# An antibody Fv against Lipomyces acylphosphatase

The antibody covers a surface of Lipomyces acylphosphatase made of a helix, the loop that follows it, nearby strand residues and a second loop toward the C-terminus. This surface offers charged side chains, exposed leucines and accessible backbone.

Target sequence: MDPLRRIAFEVQGRVQGVGFRRFVERKALSIGDMSGWVLNAKNGAVKGEAQGAADDLERLIEALKSGPFSSRVDKVDYNFIHVISSETGFVIRPGRW

Starting Fv: VH: QVQLQQSGPELVKPGASVKISCKASGYTFTSYYINWVKQRPGQGLEWIGRINPGNGETNYSEKFKGKATLTADKSSSTAYMHLSSLTSVDSAVYFCARPRGALVGGLALHYWGQGTSVTVSS VL: DILLTQSPAILSVSPGERVSLSCRASQSVSKYLHWYQQRTNGSPRPLIKYIEFSVSGIPSRFSGSGSGTDFTLNINSVESEDIADYFCQQTYGGVYTFGAGTKLELK

The predicted pose of the binder on its target:
């Protein structure tokens, strides 16, 4: 049994400029002390990676589908990726270009 | 359901060694660090170090290098701390503790064992 | 190592008072500052993680604030069950450290 998993995710919709990155950070830390990162992508999406227990990641994915109060989430895509052994915490990265 | 059950009190003489155990249950042992913390009577908490039970990698506070050795036995889901060359300053309660999050840095210690009292008497 | 200095060492209060416990770091610890409660003869338990996130099951009268090097644990209205030692911890560095603690006691 391997409870530790990592996902890459992308959230599309009206998701930038609405506190979405802080929402993701707060959820990742509060749900399961998850590690990873989130940023605003050039295409208008919010994207990132999250690592944690499988059940905690499911809860994070459900939170991404809702988003913060002022957002409109149209789509959440994610896929599993390799876990990382040296990451510290969950961070908001600079991202817009 | 996560439990960390530590071994019982130890009364030892100066110069001896002691091995404290921390038996884990209710979760996948190899997926989470086990941390060790020292508390002398009336004193604060000191972080000793941590072990990744999956691969045996350890990190130690500089103060405890040479004093503490951390190991883990996957087959029994038990972490161990060996303390060597005991003196009166080693008399303390020792806790094992586990973060809620798995195998990443920066985590708070969420689950704590009940503590193991070690008394070094002359 | 990153030194955490807690003040005051002992805080005497009456029930219902609002109290603030200070923790200062010798260098920035970013958001990796946590608070623990330890009652007499008990194990530590986490109260607040990452400066401000309340642990599940912790009463809402506990809150945390601060940034960088200066951090505060607040208890909005102290209850008798809050009589305990309180420790801050940083997990920013590769070596974790605790403050020396604040003992909260009744007047």
């Amino acid at each position: 049994m391997d409870p530790l998993r990592r996902i890459a995710f992308e959230v599309q919709g009206r998701v930038q400029g609405v506190g979405f990155r802080r929402f993701v950070e707060r959820k990742a830390l509060s749900i399961g002390d998850m590690s990873g990162w989130v940023l605003n992508a050039k295409n208008g999406a919010v994207k990132g990676e999250a690592q944690g227990a499988a059940d905690d990641l499911e809860r994070l994915i459900e939170a991404l589908k809702s988003g913060p109060f002022s957002s409109r989430v149209d789509k959440v895509d994610y896929n599993f990726i390799h876990v990382i052994s040296s990451e510290t915490g969950f961070v908001i990265r600079p991202g817009r270009w | 359901q996560v439990q960390l059950q530590q071994s019982g009190p130890e009364l030892v003489k100066p110069g001896a060694s002691v091995k404290i155990s921390c038996k884990a249950s209710g979760y996948t042992f190899t997926s989470y660090y086990i941390n060790w913390v020292k508390q002398r009577p009336g004193q604060g908490l000191e972080w000793i170090g941590r072990i990744n039970p999956g691969n045996g990698e350890t990190n130690y506070s500089e103060k405890f290098k040479g004093k503490a050795t951390l190991t883990a036995d996957k087959s029994s889901s038990t972490a161990y701390m060996h303390l060597s060359s005991l003196t009166s300053v080693d008399s303390a309660v020792y806790f094992c503790a586990r973060p809620r999050g798995a195998l990443v840095g920066g985590l708070a210690l969420h689950y704590w064992g009940q503590g193991t009292s070690v008394t070094v008497s002359s | 190592d990153i030194l955490l200095t807690q003040s005051p060492a002992i805080l005497s209060v009456s029930p219902g008072e609002r109290v603030s416990l200070s923790c200062r770091a010798s260098q920035s610890v970013s958001k990796y500052l946590h608070w623990y409660q330890q009652r007499t003869n008990g194990s530590p338990r986490p109260l607040i993680k990452y400066i401000e996130f309340s642990v599940s099951g912790i009463p809402s009268r506990f809150s945390g604030s601060g940034s960088g090097t200066d951090f505060t644990l607040n208890i909005n209205s102290v209850e008798s069950e809050d009589i305990a030692d309180y420790f801050c911890q940083q997990t920013y560095g590769g070596v974790y450290t605790f403050g020396a603690g604040t003992k909260l006691e009744l007047k």

Numbering is sequential along each chain. Antibody residues are marked heavy or light, and all others belong to the target. Every structure and outcome here comes from computational prediction and evaluation of the interface, with nothing measured.

At the start, heavy CDR-H3 reaches across L4, S35 and the E87–G89 loop, while the light chain lies along the helix from R22 to L29. Both chains meet D33.

## The helix face

Light K31Y + light E52D is expected to reduce affinity relative to the starting design. Light K31 forms a salt bridge with E25 and a hydrogen bond to the F90 backbone, while light E52 pairs with R22 and R26. Tyrosine removes a positive charge and aspartate shortens the reach of a negative one. Either could matter, but the variant has no reliable pose in which to examine them.

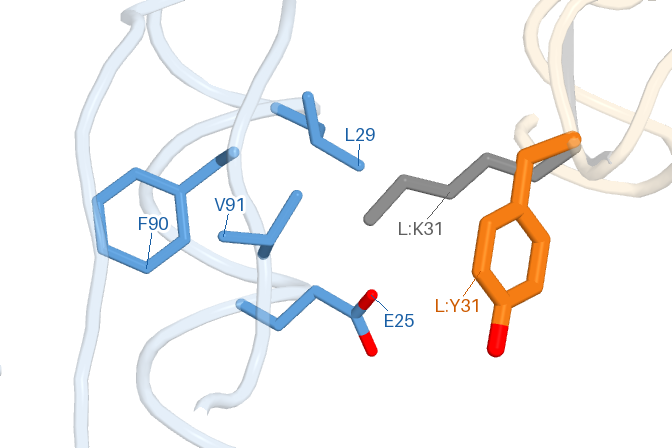
Light K31Y, with the variant laid onto the earlier pose, shows the old side chain in gray, the new one in orange and target E25, L29, F90 and V91 in blue. Each close-up shows one of several predicted models, with close polar atoms joined by dashes; a bond that most other predictions lack is treated as absent in the text.

## CDR-H3 at L4 and D33

Heavy A102R also lowers the expected affinity. The alanine rests against L4, a nonpolar contact that a long, charged arginine may suit less well. The model cannot place this variant with confidence, so the cause remains uncertain.

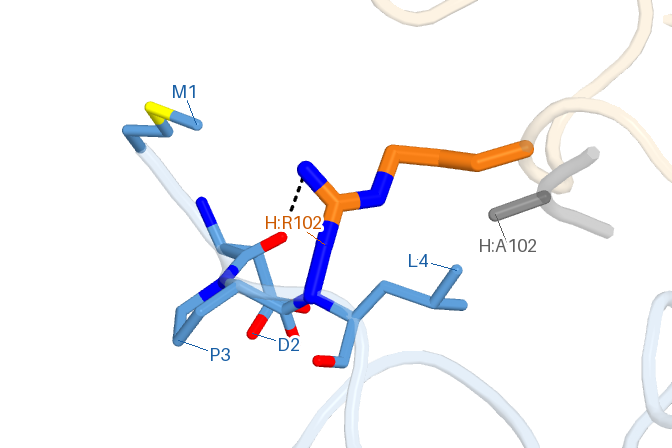
Heavy A102R is shown near target M1, D2, P3 and L4.

With heavy G101R + heavy L107P, affinity is again expected to fall. Heavy G101 only grazes G32 and D33, and heavy L107 lies against D33. Replacing glycine and introducing proline both restrict the backbone and could distort CDR-H3, though no dependable pose is available to show it.

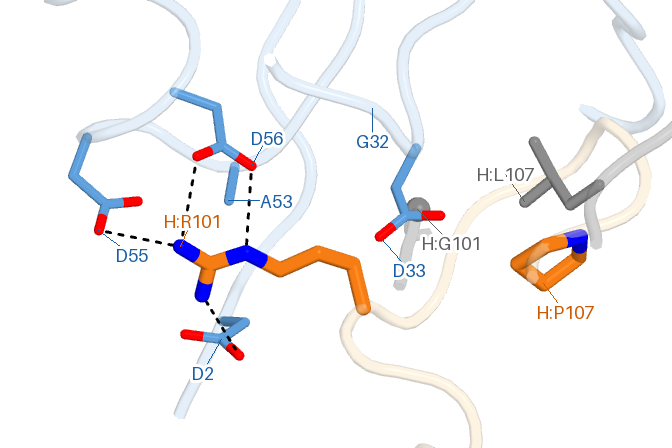
Heavy G101R + heavy L107P is shown with target D2, G32, D33, A53, D55 and D56.

Heavy L107A is expected to enhance affinity and becomes the best design so far. Alanine keeps the contact with D33, suggesting that leucine's extra nonpolar bulk is unnecessary beside this charged residue. Elsewhere, heavy Y33 gains a hydrogen bond to the S86 backbone, and heavy R100 loses its bond to the I31 backbone.

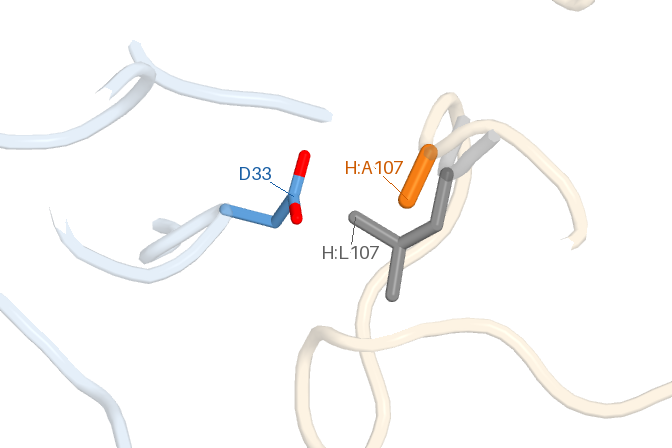
Heavy L107A is shown beside target D33.

Adding heavy A102R to this design is expected to reduce affinity. The arginine retains contact with L4, extends to P3 and donates a hydrogen bond to the D2 backbone, but heavy Y33 loses its bond to S86. Reaching the N-terminus may come at the expense of fit elsewhere.

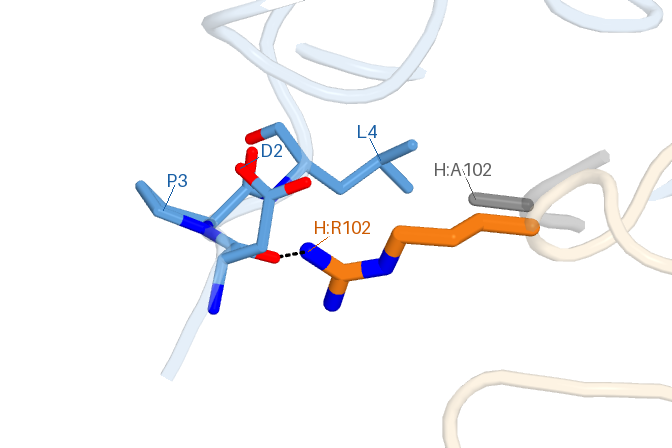
Heavy A102R is shown with target D2, P3 and L4.

Heavy S31E + heavy A107I likewise lowers the expected affinity. Glutamate lies against L4, which heavy S31 only brushes, and heavy V104 picks up contact with T88. Isoleucine, however, makes less contact with D33 than the smaller alanine does. A charge beside leucine or a branched side chain in the loop could be responsible. The design with heavy L107A alone remains the best so far.

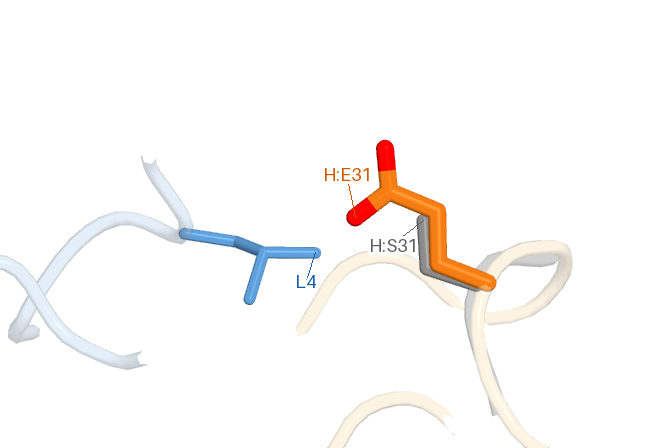
Heavy S31E is shown beside target L4, with the old binder laid onto the new pose.

## The two target loops and the adjoining helix

Heavy V104N + light E52W is expected to enhance affinity greatly. Like valine, the asparagine sits against S35, but its amide also forms hydrogen bonds to the backbone of D33 and G89, linking the two target loops. At light position 52, a salt bridge with R26 gives way to tryptophan packing against that arginine.

Light Y32 gains a hydrogen bond to the F90 backbone, and heavy S31 settles against L4. The bonds from heavy Y33 to S86 and from heavy G105 to G89 disappear. This comparison cannot divide the credit between the mutations, and both join heavy L107A in the best design so far.

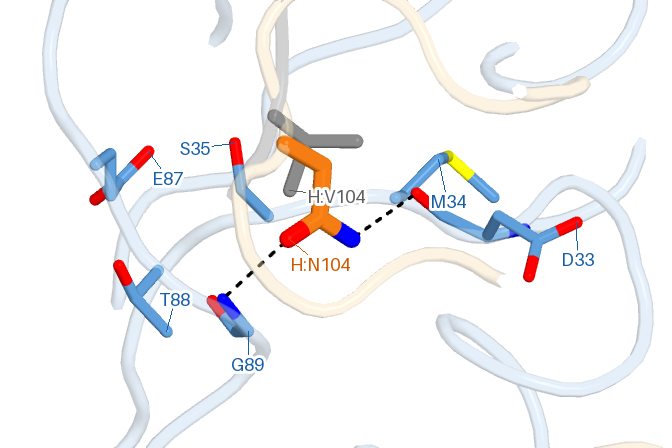
Heavy V104N is shown among target D33, M34, S35, E87, T88 and G89.

A large drop in affinity is expected from light Y50R. The tyrosine lays its ring against L29 and D33 and also forms a hydrogen bond with D33. Arginine could in principle pair with the aspartate, yet no convincing pose emerges. The site probably needs the ring's shape more than another positive charge, since light K49 already pairs with D33.

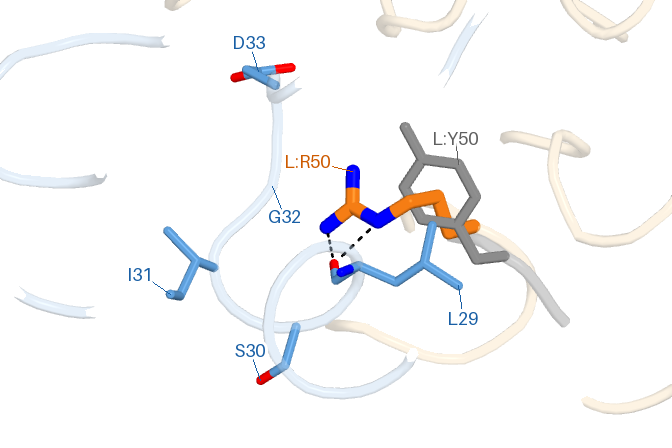
Light Y50R is shown with target L29, S30, I31, G32 and D33.

## CDR-H3 from the N-terminus to G89

Heavy S31E + heavy A102R is expected to reduce affinity sharply. The glutamate largely gives up the serine's contact with L4. Arginine touches L4 and A53 and bonds to the D2 backbone, while heavy L103 leaves L4. Heavy N104 gains a bond to the M34 backbone, but light K31 comes close to the similarly charged R22. Poorer coverage of L4 is a plausible cause, without either mutation being singled out.

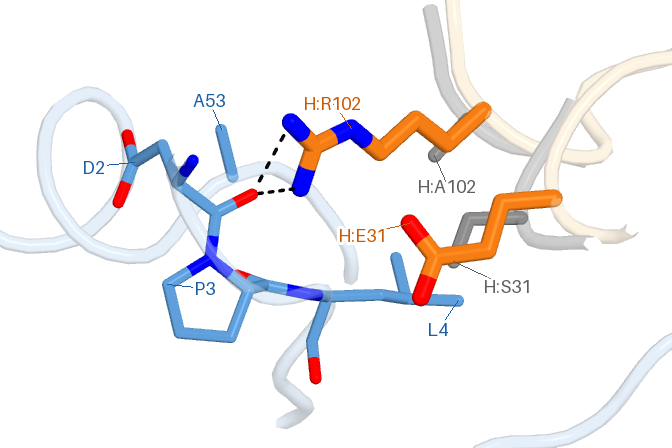
Heavy A102R + heavy S31E is shown near target D2, P3, L4 and A53.

Expected affinity also falls steeply with heavy A102R + heavy N104V. Arginine stays against L4, but heavy S31 and heavy L103 both lose it. Valine touches D33 and M34 and cannot make the amide's hydrogen bonds. Heavy E57 also loses its bond to S86. New bonds from heavy R100 to the I31 backbone and from the heavy G101 backbone to D33 apparently do not compensate.

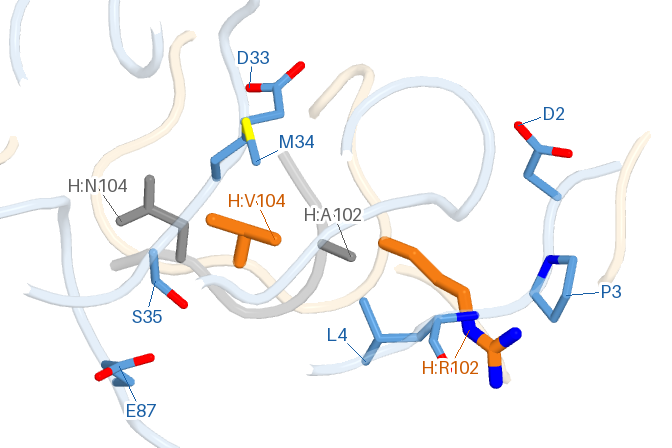
Heavy N104V + heavy A102R is shown with target D2, P3, L4, D33, M34, S35 and E87.

Heavy A107P is expected to reduce affinity substantially. Alanine's contact with D33 has no trustworthy counterpart, because the variant's placement is uncertain. Proline is fairly small, but its ring constrains the backbone and removes the amide hydrogen, which may disturb the loop.

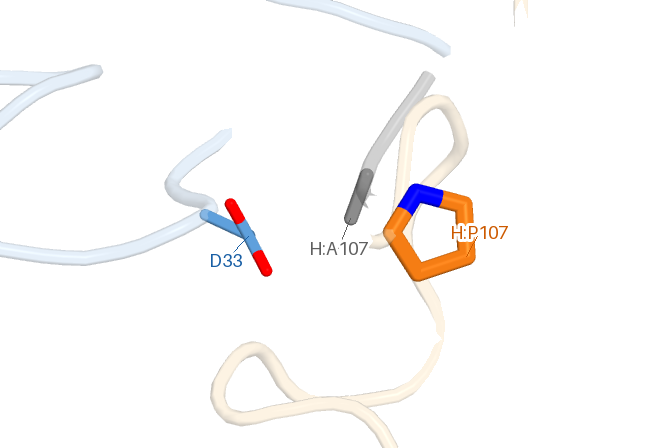
Heavy A107P is shown beside target D33.

For heavy A107I alone, the expected reduction in affinity is large. Isoleucine still touches D33, and heavy R100 and heavy N104 gain bonds to the backbone of I31 and M34, respectively. These contacts do not explain the result. Since alanine outperforms both leucine and isoleucine, the position probably has little room for bulk.

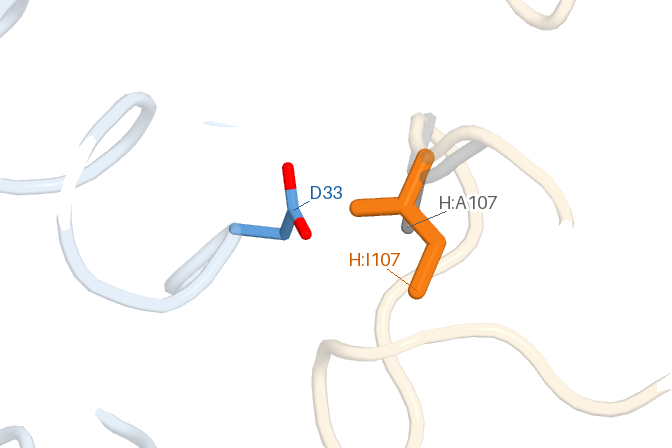
Heavy A107I is shown next to target D33.

Heavy A102R, made alone on the best design so far, is expected to cut affinity severely. Where alanine meets only L4, arginine also touches D2 and A53 and bonds to the D2 backbone. Meanwhile, heavy S31 and heavy L103 lose contact with L4. Arginine fares worse in every background tried, suggesting that its size or charge disturbs the surrounding fit.

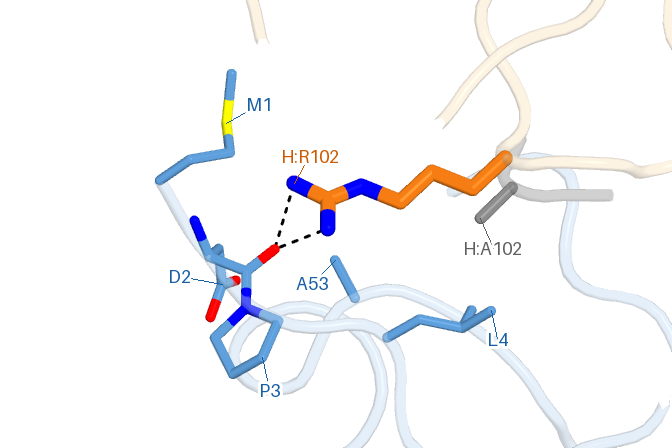
Heavy A102R is shown with target M1, D2, P3, L4 and A53.

Reverting with heavy N104V, while keeping light W52, is expected to reduce affinity markedly. Valine preserves the S35 contact but loses the hydrogen bonds to D33 and G89. Heavy G105 regains its backbone bond with G89, yet light Y32 loses its bond to F90, heavy L103 leaves S85, and light K49 no longer packs against D33. This variant isolates the asparagine as a major contributor, probably because its amide satisfies exposed backbone groups and helps position neighboring contacts.

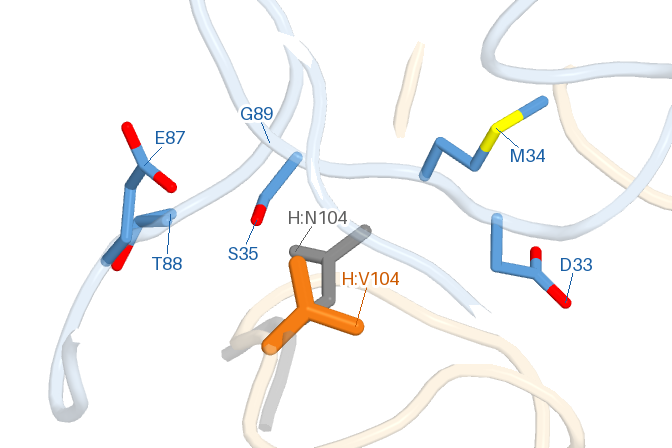
Heavy N104V is shown among target D33, M34, S35, E87, T88 and G89.

## The flanks at S86 and R26

Heavy E57Y + light F53E brings a large expected reduction in affinity. Heavy E57 forms a hydrogen bond with S86, and light F53 rests against R26 and S30. Glutamate might seem a natural partner for R26, but it removes an aromatic face, while tyrosine changes the size and charge of the partner for S86. Without a credible pose, neither can be blamed alone.

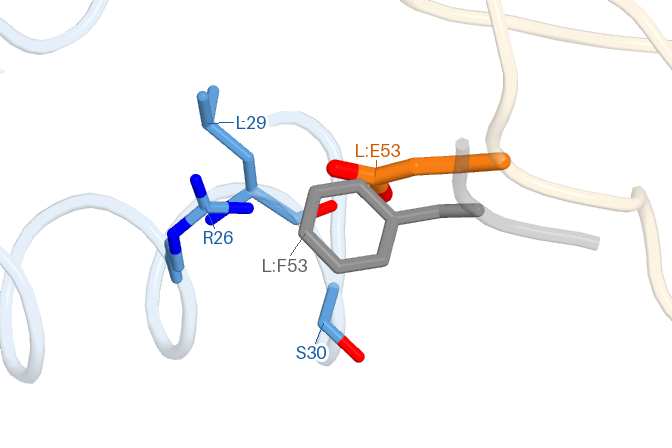
Light F53E is shown with target R26, L29 and S30.

## The overall design and the target's preferences

The best design overall carries heavy V104N + heavy L107A + light E52W. It is expected to enhance affinity greatly over the start, and its predicted interface is moderately confident.

Final Fv: VH: QVQLQQSGPELVKPGASVKISCKASGYTFTSYYINWVKQRPGQGLEWIGRINPGNGETNYSEKFKGKATLTADKSSSTAYMHLSSLTSVDSAVYFCARPRGALNGGAALHYWGQGTSVTVSS VL: DILLTQSPAILSVSPGERVSLSCRASQSVSKYLHWYQQRTNGSPRPLIKYIWFSVSGIPSRFSGSGSGTDFTLNINSVESEDIADYFCQQTYGGVYTFGAGTKLELK

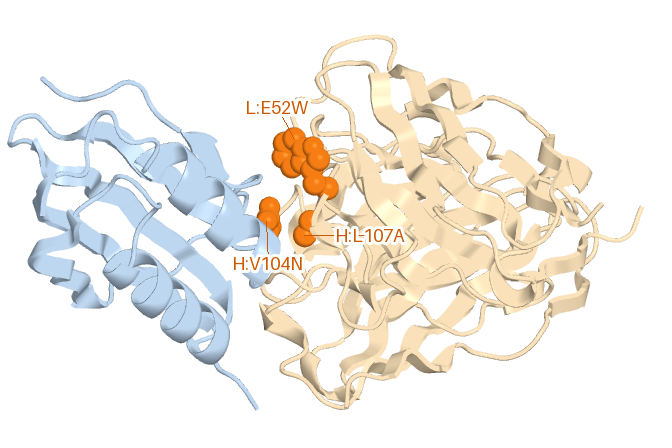
The final complex shows the target in pale blue and the binder in pale orange, with side chains that differ from the start as orange spheres.

The predictions most clearly favor a compact CDR-H3 with one well-placed polar group: asparagine at heavy 104 to bond with the D33 and G89 backbone, and alanine at heavy 107 beside D33. At L4 they favor alanine at heavy 102, flanked by heavy S31 and heavy L103.

On the light chain, they favor tyrosine at light 50 against L29 and D33. The best design also places light W52 and light F53 against R26, though neither is tested alone. Its supporting polar contacts are light K31 with E25, light K49 with D33, light Y32 with F90, heavy R100 with D56, heavy E57 with S86 and heavy G105 with E87.

The predictions disfavor arginine at heavy 102 or light 50, valine at heavy 104, and bulk or proline at heavy 107. On this surface, they favor preserving the fit around L4 and D33 over adding a charge or an extra contact nearby.